# Antibody Fv designs against Immunity protein 53

Target, Immunity protein 53 (possibly a single domain): MDQALYSEVTLKYLIQNHIEFSENVDFKEDKSFECSVKSMSGNRFLWISTYDLEITIGFENSEKECDWHFHIGSSGGNNQHEELKELTKELNKILSNEQVFILENDKYIPFDKNERSAVKENKKLFVWGEI

Starting Fv, numbered sequentially along each chain: VH: QVQLVQSGAEVKKPGASVKVSCRASGYNFRKDIISWVRQAPGQGLEWMGWIHPKTGLSDYSQKLQGRVTMTTDTSTNTVYMELRTLQSDDTAVYYCARIPIPSPRSSPEERMMVWGQGTTVTVSS VL: DVVMTQSPLSLPVTLGQPASISCRSSQSLLRAEGYNSLNWFQQGPGQSPRRLIYKASNRDSGVPDRFSGSGSGTDFTLKISRVEAEDVGVYYCMQSIKLPLTFGGGTKVEIK

The predicted pose of the binder on its target:
Amino acid sequence: MDQALYSEVTLKYLIQNHIEFSENVDFKEDKSFECSVKSMSGNRFLWISTYDLEITIGFENSEKECDWHFHIGSSGGNNQHEELKELTKELNKILSNEQVFILENDKYIPFDKNERSAVKENKKLFVWGEI
Amino acid sequence: QVQLVQSGAEVKKPGASVKVSCRASGYNFRKDIISWVRQAPGQGLEWMGWIHPKTGLSDYSQKLQGRVTMTTDTSTNTVYMELRTLQSDDTAVYYCARIPIPSPRSSPEERMMVWGQGTTVTVSS
Amino acid sequence: DVVMTQSPLSLPVTLGQPASISCRSSQSLLRAEGYNSLNWFQQGPGQSPRRLIYKASNRDSGVPDRFSGSGSGTDFTLKISRVEAEDVGVYYCMQSIKLPLTFGGGTKVEIK
């Protein structure tokens, strides 16, 4: 499997479907890329990487310290087309403010609002547009 | 002042190639998508393709795939569009345009779509 | 590709009267962030296109307030409350939710 081709297909898809990711893109020597979109406050970046033939999505701060990350297709997908569909689903959850986060130890951690008692205990929940 | 300035008009015979330049000034050329759009006489606007100058990544309309190549020269802030194997129905005004990138933090200037002045290409036998 | 359909193709208007132009897309233009990636352009004779409206309803800088855009999802409208002689030209909608960018067929506004 060719890292350069994997990266180019992924980035072309991102630019065509989520053009905002074209603004901050860096290719690495191994032919993977990193790209990101800054949050409203500028405190976080929603980033995407193709390192080691794997799509990774997560939050970072300006010092590249990670809040969380998730590997697309880690459950056994070998089809980049299906990985890109999954990536779009996760991006849309975040960008639409459907995905909720809880702030723990200065990190925004994805939180399932339907299954956690923390909502009943008045812990502050955040969405992408509030970060 | 944000501007896109294109090369001058060209007259070509069928089967030839044309290469139109588009020079950017007044903004960060590398971060924006540049699109090429053409307009045949009396017709509407037809998208041809896009290029991302920082990465050199590009894609083209399916109709033109194989005949069009878009390139950049970052030292001169210039994008080129080359169309090969010209036919009479390629006669058109060719525009480059900066596509504004949506962002919560965008300024009004960053949201402005900027068009080049157009380059007339005439293909006649 | 997202198909954009405009109507009418020709719109003769009396000076001072309202004008309305419709644009329909084959896919929703509503982005996850909650706004519509729909643009309106005006092209005068021999000129480059000029953007009037972005995000379906936001007037671009220097655009008179007689121009307004509305709609969401797949159906959009450009209105000119009172047509002036300088409004003559061809109007295009354009979606920018996905590349390739695609345009409506155009609406030619003329003074009758």

The structures and outcomes described here all come from computation, and none reflects a measured affinity.

## Step 1: light R31->K

Predicted binding is essentially unchanged by light R31->K in CDR-L1. Both side chains form a salt bridge with target E20, suggesting that the positive charge matters more than the group carrying it. The starting design stays in place.

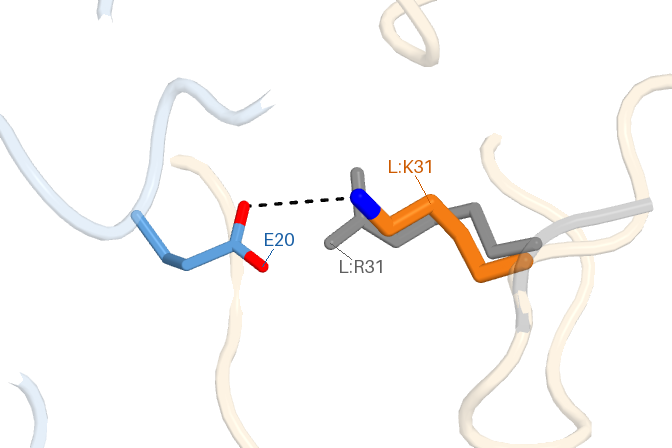
Light R31->K beside target E20, with the old side chain gray, the new one orange and target residues blue. Only one of the repeated predictions is pictured each time, with dashes for its possible hydrogen bonds; the text follows the consensus of the predictions, so the two can differ.

## Step 2: heavy I33->A, I99->T and I101->T

Together, heavy I33->A, I99->T and I101->T are predicted to be strongly deleterious, and the complex cannot be modelled with confidence. In the starting design, I33 in CDR-H1 rests against target I15 and S22. In CDR-H3, I101 covers target I19 and E20, while I99 makes no consistent contact. Smaller or more polar residues probably strip away hydrophobic packing, but no single mutation can be blamed. All are dropped.

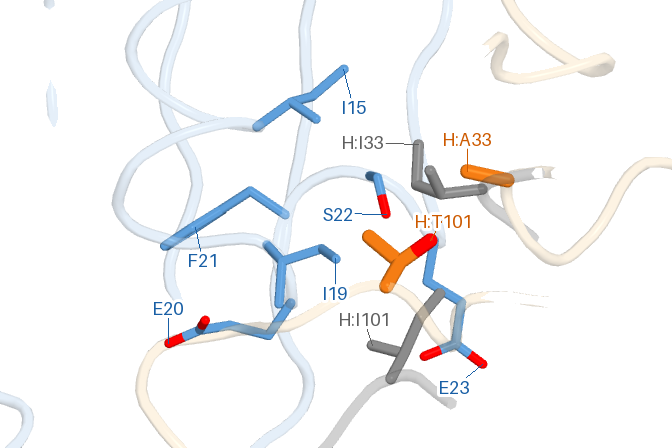
Heavy I101->T and I33->A laid onto the earlier pose, near target I15 and I19 through E23.

## Step 3: heavy D59->N

Heavy D59->N in CDR-H2 is computed to be unfavorable. D59 lies against target K12, whereas the variant yields no reliable binding geometry. Asparagine keeps the shape but removes the charge, so attraction to the lysine may matter even without a modelled salt bridge. D59 stays.

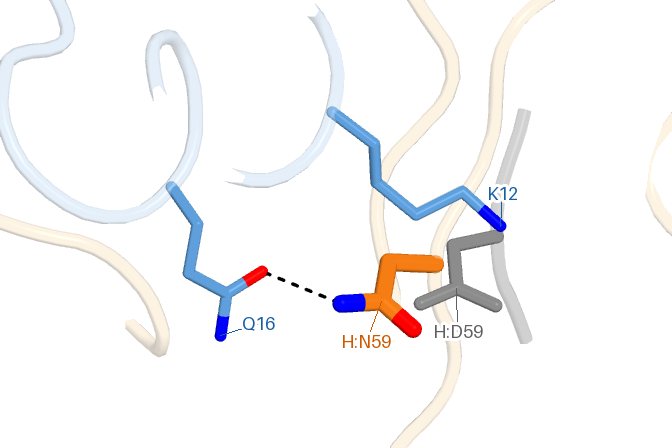
Heavy D59->N with target K12 and Q16.

## Step 4: heavy S106->K

With heavy S106->K in CDR-H3, predicted binding is improved. Neither residue touches the target consistently. Neighboring heavy R105 gains packing on target M40, while heavy H52 loses its packing on target V25 and heavy I101 on target E20. These shifts do not clearly explain the gain, though a positive charge may suit the acidic target. This becomes the best design so far.

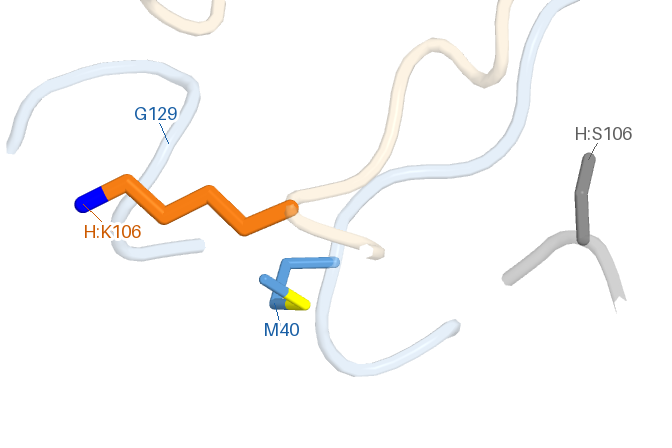
Heavy S106->K near target M40 and G129, with the old binder laid onto the new pose.

## Step 5: heavy L57->I, light A32->P and L99->G

The combination of heavy L57->I, light A32->P and light L99->G is predicted to be beneficial. In CDR-H2, I57 keeps the leucine's contacts with target E8 and L11 but trades K12 for F27, a good partner for a branched hydrocarbon. In CDR-L1, P32 sits on target L95 and S96 as alanine did. In CDR-L3, G99 gives up packing on target Q16 and I19 but extends its backbone hydrogen bonding from Q16 to I15, perhaps because glycine allows a closer approach.

Elsewhere, heavy K31 settles against target N24 and V25, pairing backbones with V25. Heavy H52 loses contacts with target I15 and S22, and heavy W50 with target Q16. The credit cannot be divided, and all three mutations are carried forward.

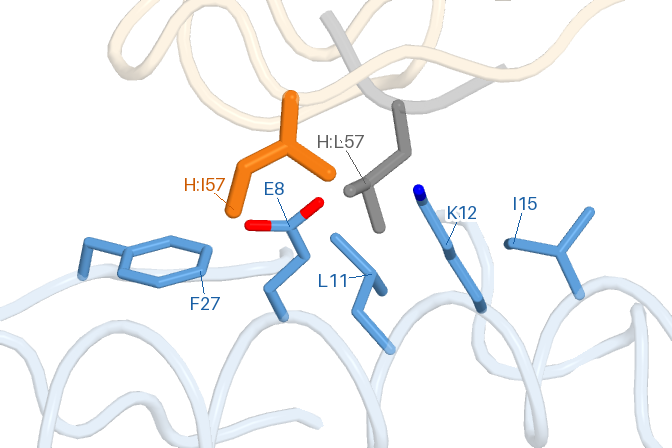
Heavy L57->I among target E8, L11, K12, I15 and F27.

## Step 6: heavy I33->K, D59->R and light G99->N

Predicted binding is sharply reduced by heavy I33->K, heavy D59->R and light G99->N, and the placement of the Fv becomes uncertain. Each has a plausible cost. K33 puts a charge where isoleucine packed on target I15 and S22, R59 would face the like charge of target K12, and N99 could crowd the backbone contact with target I15 and Q16. Their effects are not separable, and none is kept.

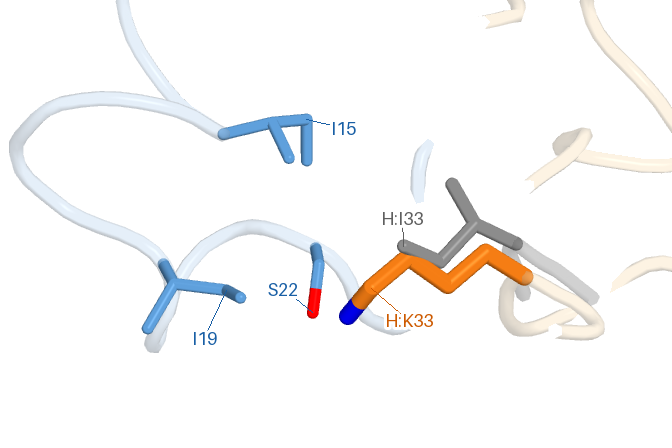
Heavy I33->K laid onto the earlier pose, beside target I15, I19 and S22.

## Step 7: heavy R105->H

Heavy R105->H in CDR-H3 is predicted to be deleterious. Arginine lies along target K38, S39 and M40. Histidine still packs on K38 and M40 and hydrogen-bonds to the S39 backbone, but heavy K31 lets go of target N24 and V25 as heavy H52 returns to target I15 and S22. The cost may lie partly in that wider rearrangement. R105 is retained.

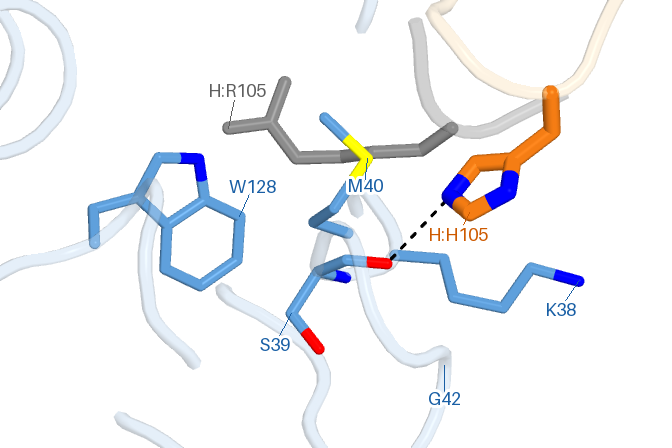
Heavy R105->H with target K38, S39, M40, G42 and W128.

## Step 8: heavy I101->P

Heavy I101->P is computed to be highly unfavorable. Isoleucine packs on target I19 and E20, and its backbone hydrogen-bonds to target E23. Proline keeps only packing on E23, and heavy K31 again loses its hold on target N24 and V25. The compact ring probably cannot supply the same reach or backbone geometry, so I101 stays.

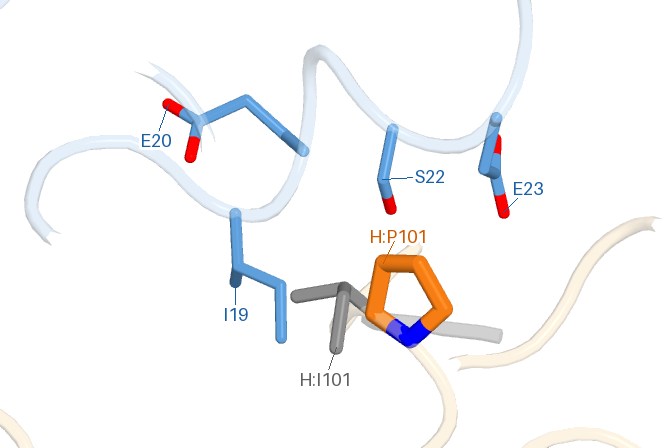
Heavy I101->P beside target I19, E20, S22 and E23.

## Step 9: light K98->M

Light K98->M in CDR-L3 greatly reduces predicted binding. Lysine only grazes target I15, Q16 and I19, and methionine only Q16. Such faint contacts do not explain so large a loss. Heavy K31 also moves from target N24 and V25 to E23, suggesting an indirect effect. The mutation is discarded.

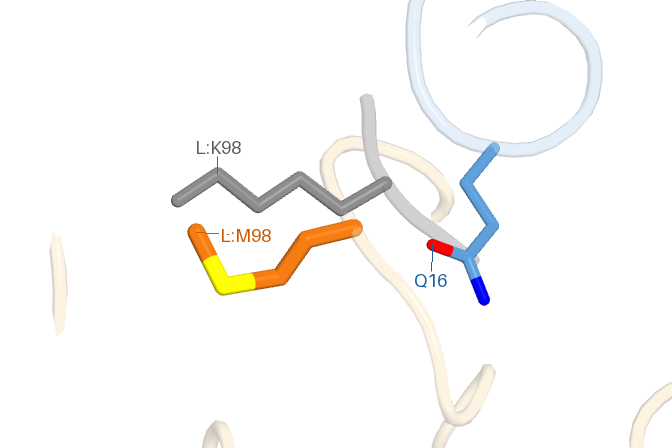
Light K98->M near target Q16, with the old binder laid onto the new pose.

## Step 10: heavy P104->G

Heavy P104->G in CDR-H3 is computed to be favorable. Proline packed on target M40, while glycine merely brushes target V37 through M40. Its neighbors gain, however: heavy R105 forms backbone-to-backbone hydrogen bonds with target K38 and S39, and heavy S103 packs on target E20. Removing the ring likely frees the loop to align with the target's main chain. This is now the best design so far.

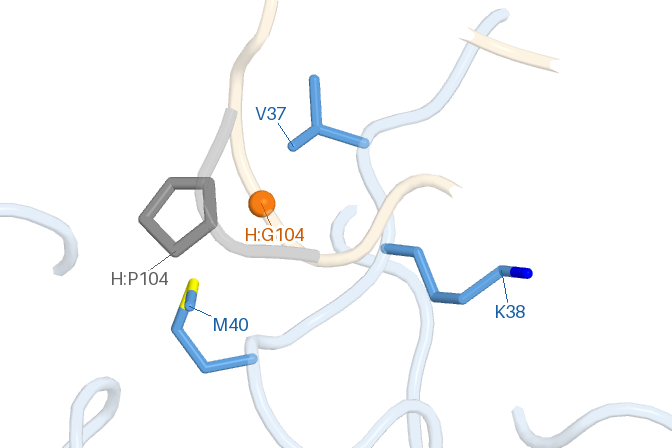
Heavy P104->G near target V37, K38 and M40, with the old binder laid onto the new pose.

## Step 11: heavy R105->H

On the G104 background, heavy R105->H is predicted to be strongly deleterious. Besides its backbone pairing, arginine now packs on target K38 and M40 through G42 and hydrogen-bonds to the M40 and S41 main chain. Histidine only skims K38 through M40, the Fv shifts, and heavy K31 loses its backbone bonds to target N24 and V25. The penalty exceeds that of step 7, plausibly because a long hydrogen-bond donor now has more to do here. R105 stays.

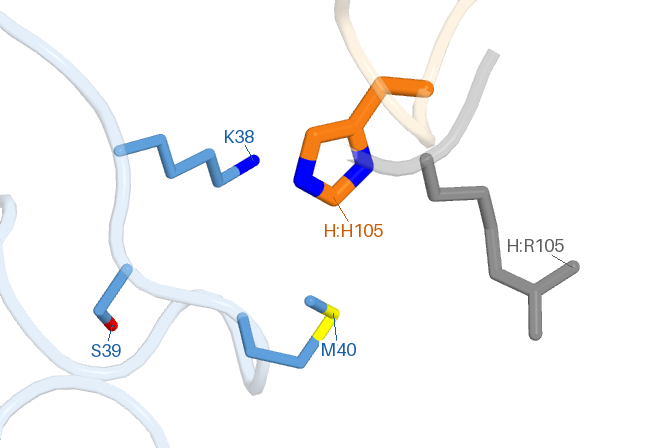
Heavy R105->H by target K38, S39 and M40, with the old binder laid onto the new pose.

## Step 12: heavy I101->V, R105->H and light E33->Q

Combining heavy I101->V, heavy R105->H and light E33->Q is computed to be very unfavorable. V101 still packs on target I19 and E20 but lacks the backbone bond to E23, and H105 retains only packing on target K38. In CDR-L1, Q33 replaces a like-charge encounter with target E20 by a hydrogen bond while staying on target L95. That looks helpful, but it is never tested alone. The Fv shifts, and R105->H could by itself account for a large loss. None is adopted.

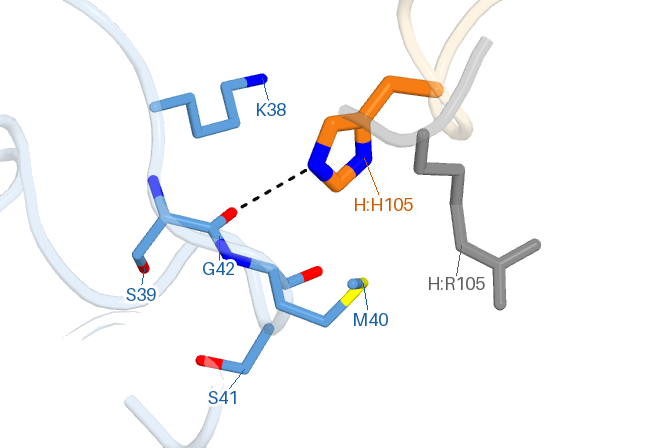
Heavy R105->H alongside target K38 through G42, with the old binder laid onto the new pose.

## Step 13: heavy I57->V, I99->L and light S96->D

Predicted binding is severely reduced with heavy I57->V, heavy I99->L and light S96->D, and no dependable model of the complex emerges. Valine shortens a side chain that reached target E8, L11 and F27. Heavy I99 and light S96 (CDR-L3) only skirted target E23 and I19, respectively, so changing them may disturb the loops, and aspartate adds a charge near hydrophobic I19. The cause is unresolved, and the set is dropped.

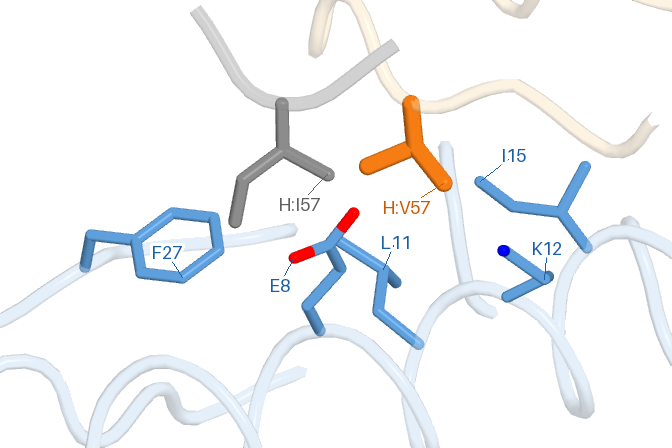
Heavy I57->V among target E8, L11, K12, I15 and F27.

## Step 14: heavy I101->V

On its own, heavy I101->V is predicted to be highly deleterious. Valine packs on target E20 and E23 but loses I19 and the backbone bond to E23. The Fv shifts, releasing heavy K31 from target N24. As with proline, a shorter side chain seems unable to maintain isoleucine's fit. I101 remains.

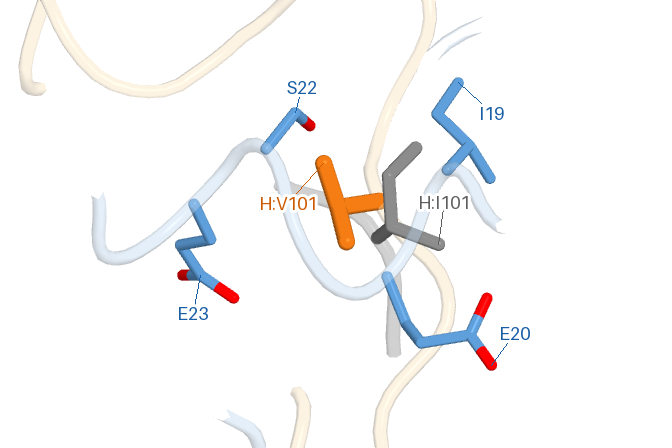
Heavy I101->V beside target I19, E20, S22 and E23.

## Step 15: light S96->M

Light S96->M is computed to be strongly unfavorable. Serine has only a glancing contact with target I19, and methionine has no lasting one. Heavy K31 gains a salt bridge with target E23 but loses its backbone bonds to N24 and V25. Local contacts do not explain the drop, though extra bulk may disturb loop packing. S96 is kept.

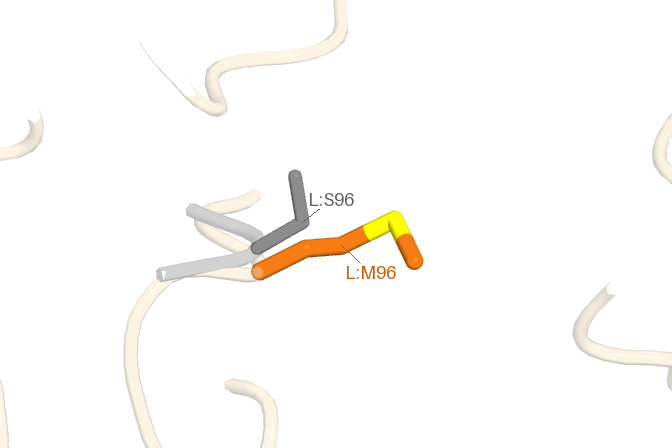
Light S96->M, with the old binder laid onto the new pose and no target residue close enough to draw.

## The final design

The best design overall comes from step 10 and carries heavy L57->I, P104->G and S106->K with light A32->P and L99->G. Its predicted binding is greatly improved over the start, and its interface is modelled with confidence. Heavy K106, initially without a partner, forms a salt bridge with target E23 in this model.

Final sequences: VH: QVQLVQSGAEVKKPGASVKVSCRASGYNFRKDIISWVRQAPGQGLEWMGWIHPKTGISDYSQKLQGRVTMTTDTSTNTVYMELRTLQSDDTAVYYCARIPIPSGRKSPEERMMVWGQGTTVTVSS VL: DVVMTQSPLSLPVTLGQPASISCRSSQSLLRPEGYNSLNWFQQGPGQSPRRLIYKASNRDSGVPDRFSGSGSGTDFTLKISRVEAEDVGVYYCMQSIKGPLTFGGGTKVEIK

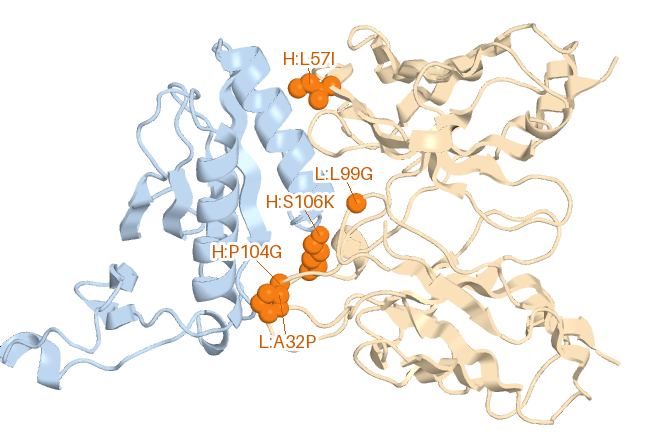
The final complex, with the target pale blue, the binder pale orange and side chains that differ from the start as orange spheres.

## What this target wants

The predictions favor hydrophobic cover for target L11, I15, I19 and F27, supplied by heavy I33, W50, I57 and I101. The evidence is firmest at heavy 101, where even valine is costly.

They also favor main-chain pairing: heavy K31 with target N24 and V25, heavy R105 with target K38 and S39, and light G99 with target I15 and Q16. Glycine at heavy 104 and arginine at heavy 105 appear to work together. Among charges, the models prefer aspartate at heavy 59 facing target K12 and lysine at heavy 106 near target E23, and they accept arginine or lysine at light 31 facing target E20.

The changes to avoid, by these predictions, are shortening heavy I101, neutralizing heavy D59, placing histidine at heavy 105, and placing methionine at light 96 or 98 despite their sparse contacts. Many unfavorable variants also detach heavy K31 from target N24 and V25, so that contact is worth checking after any mutation, however distant.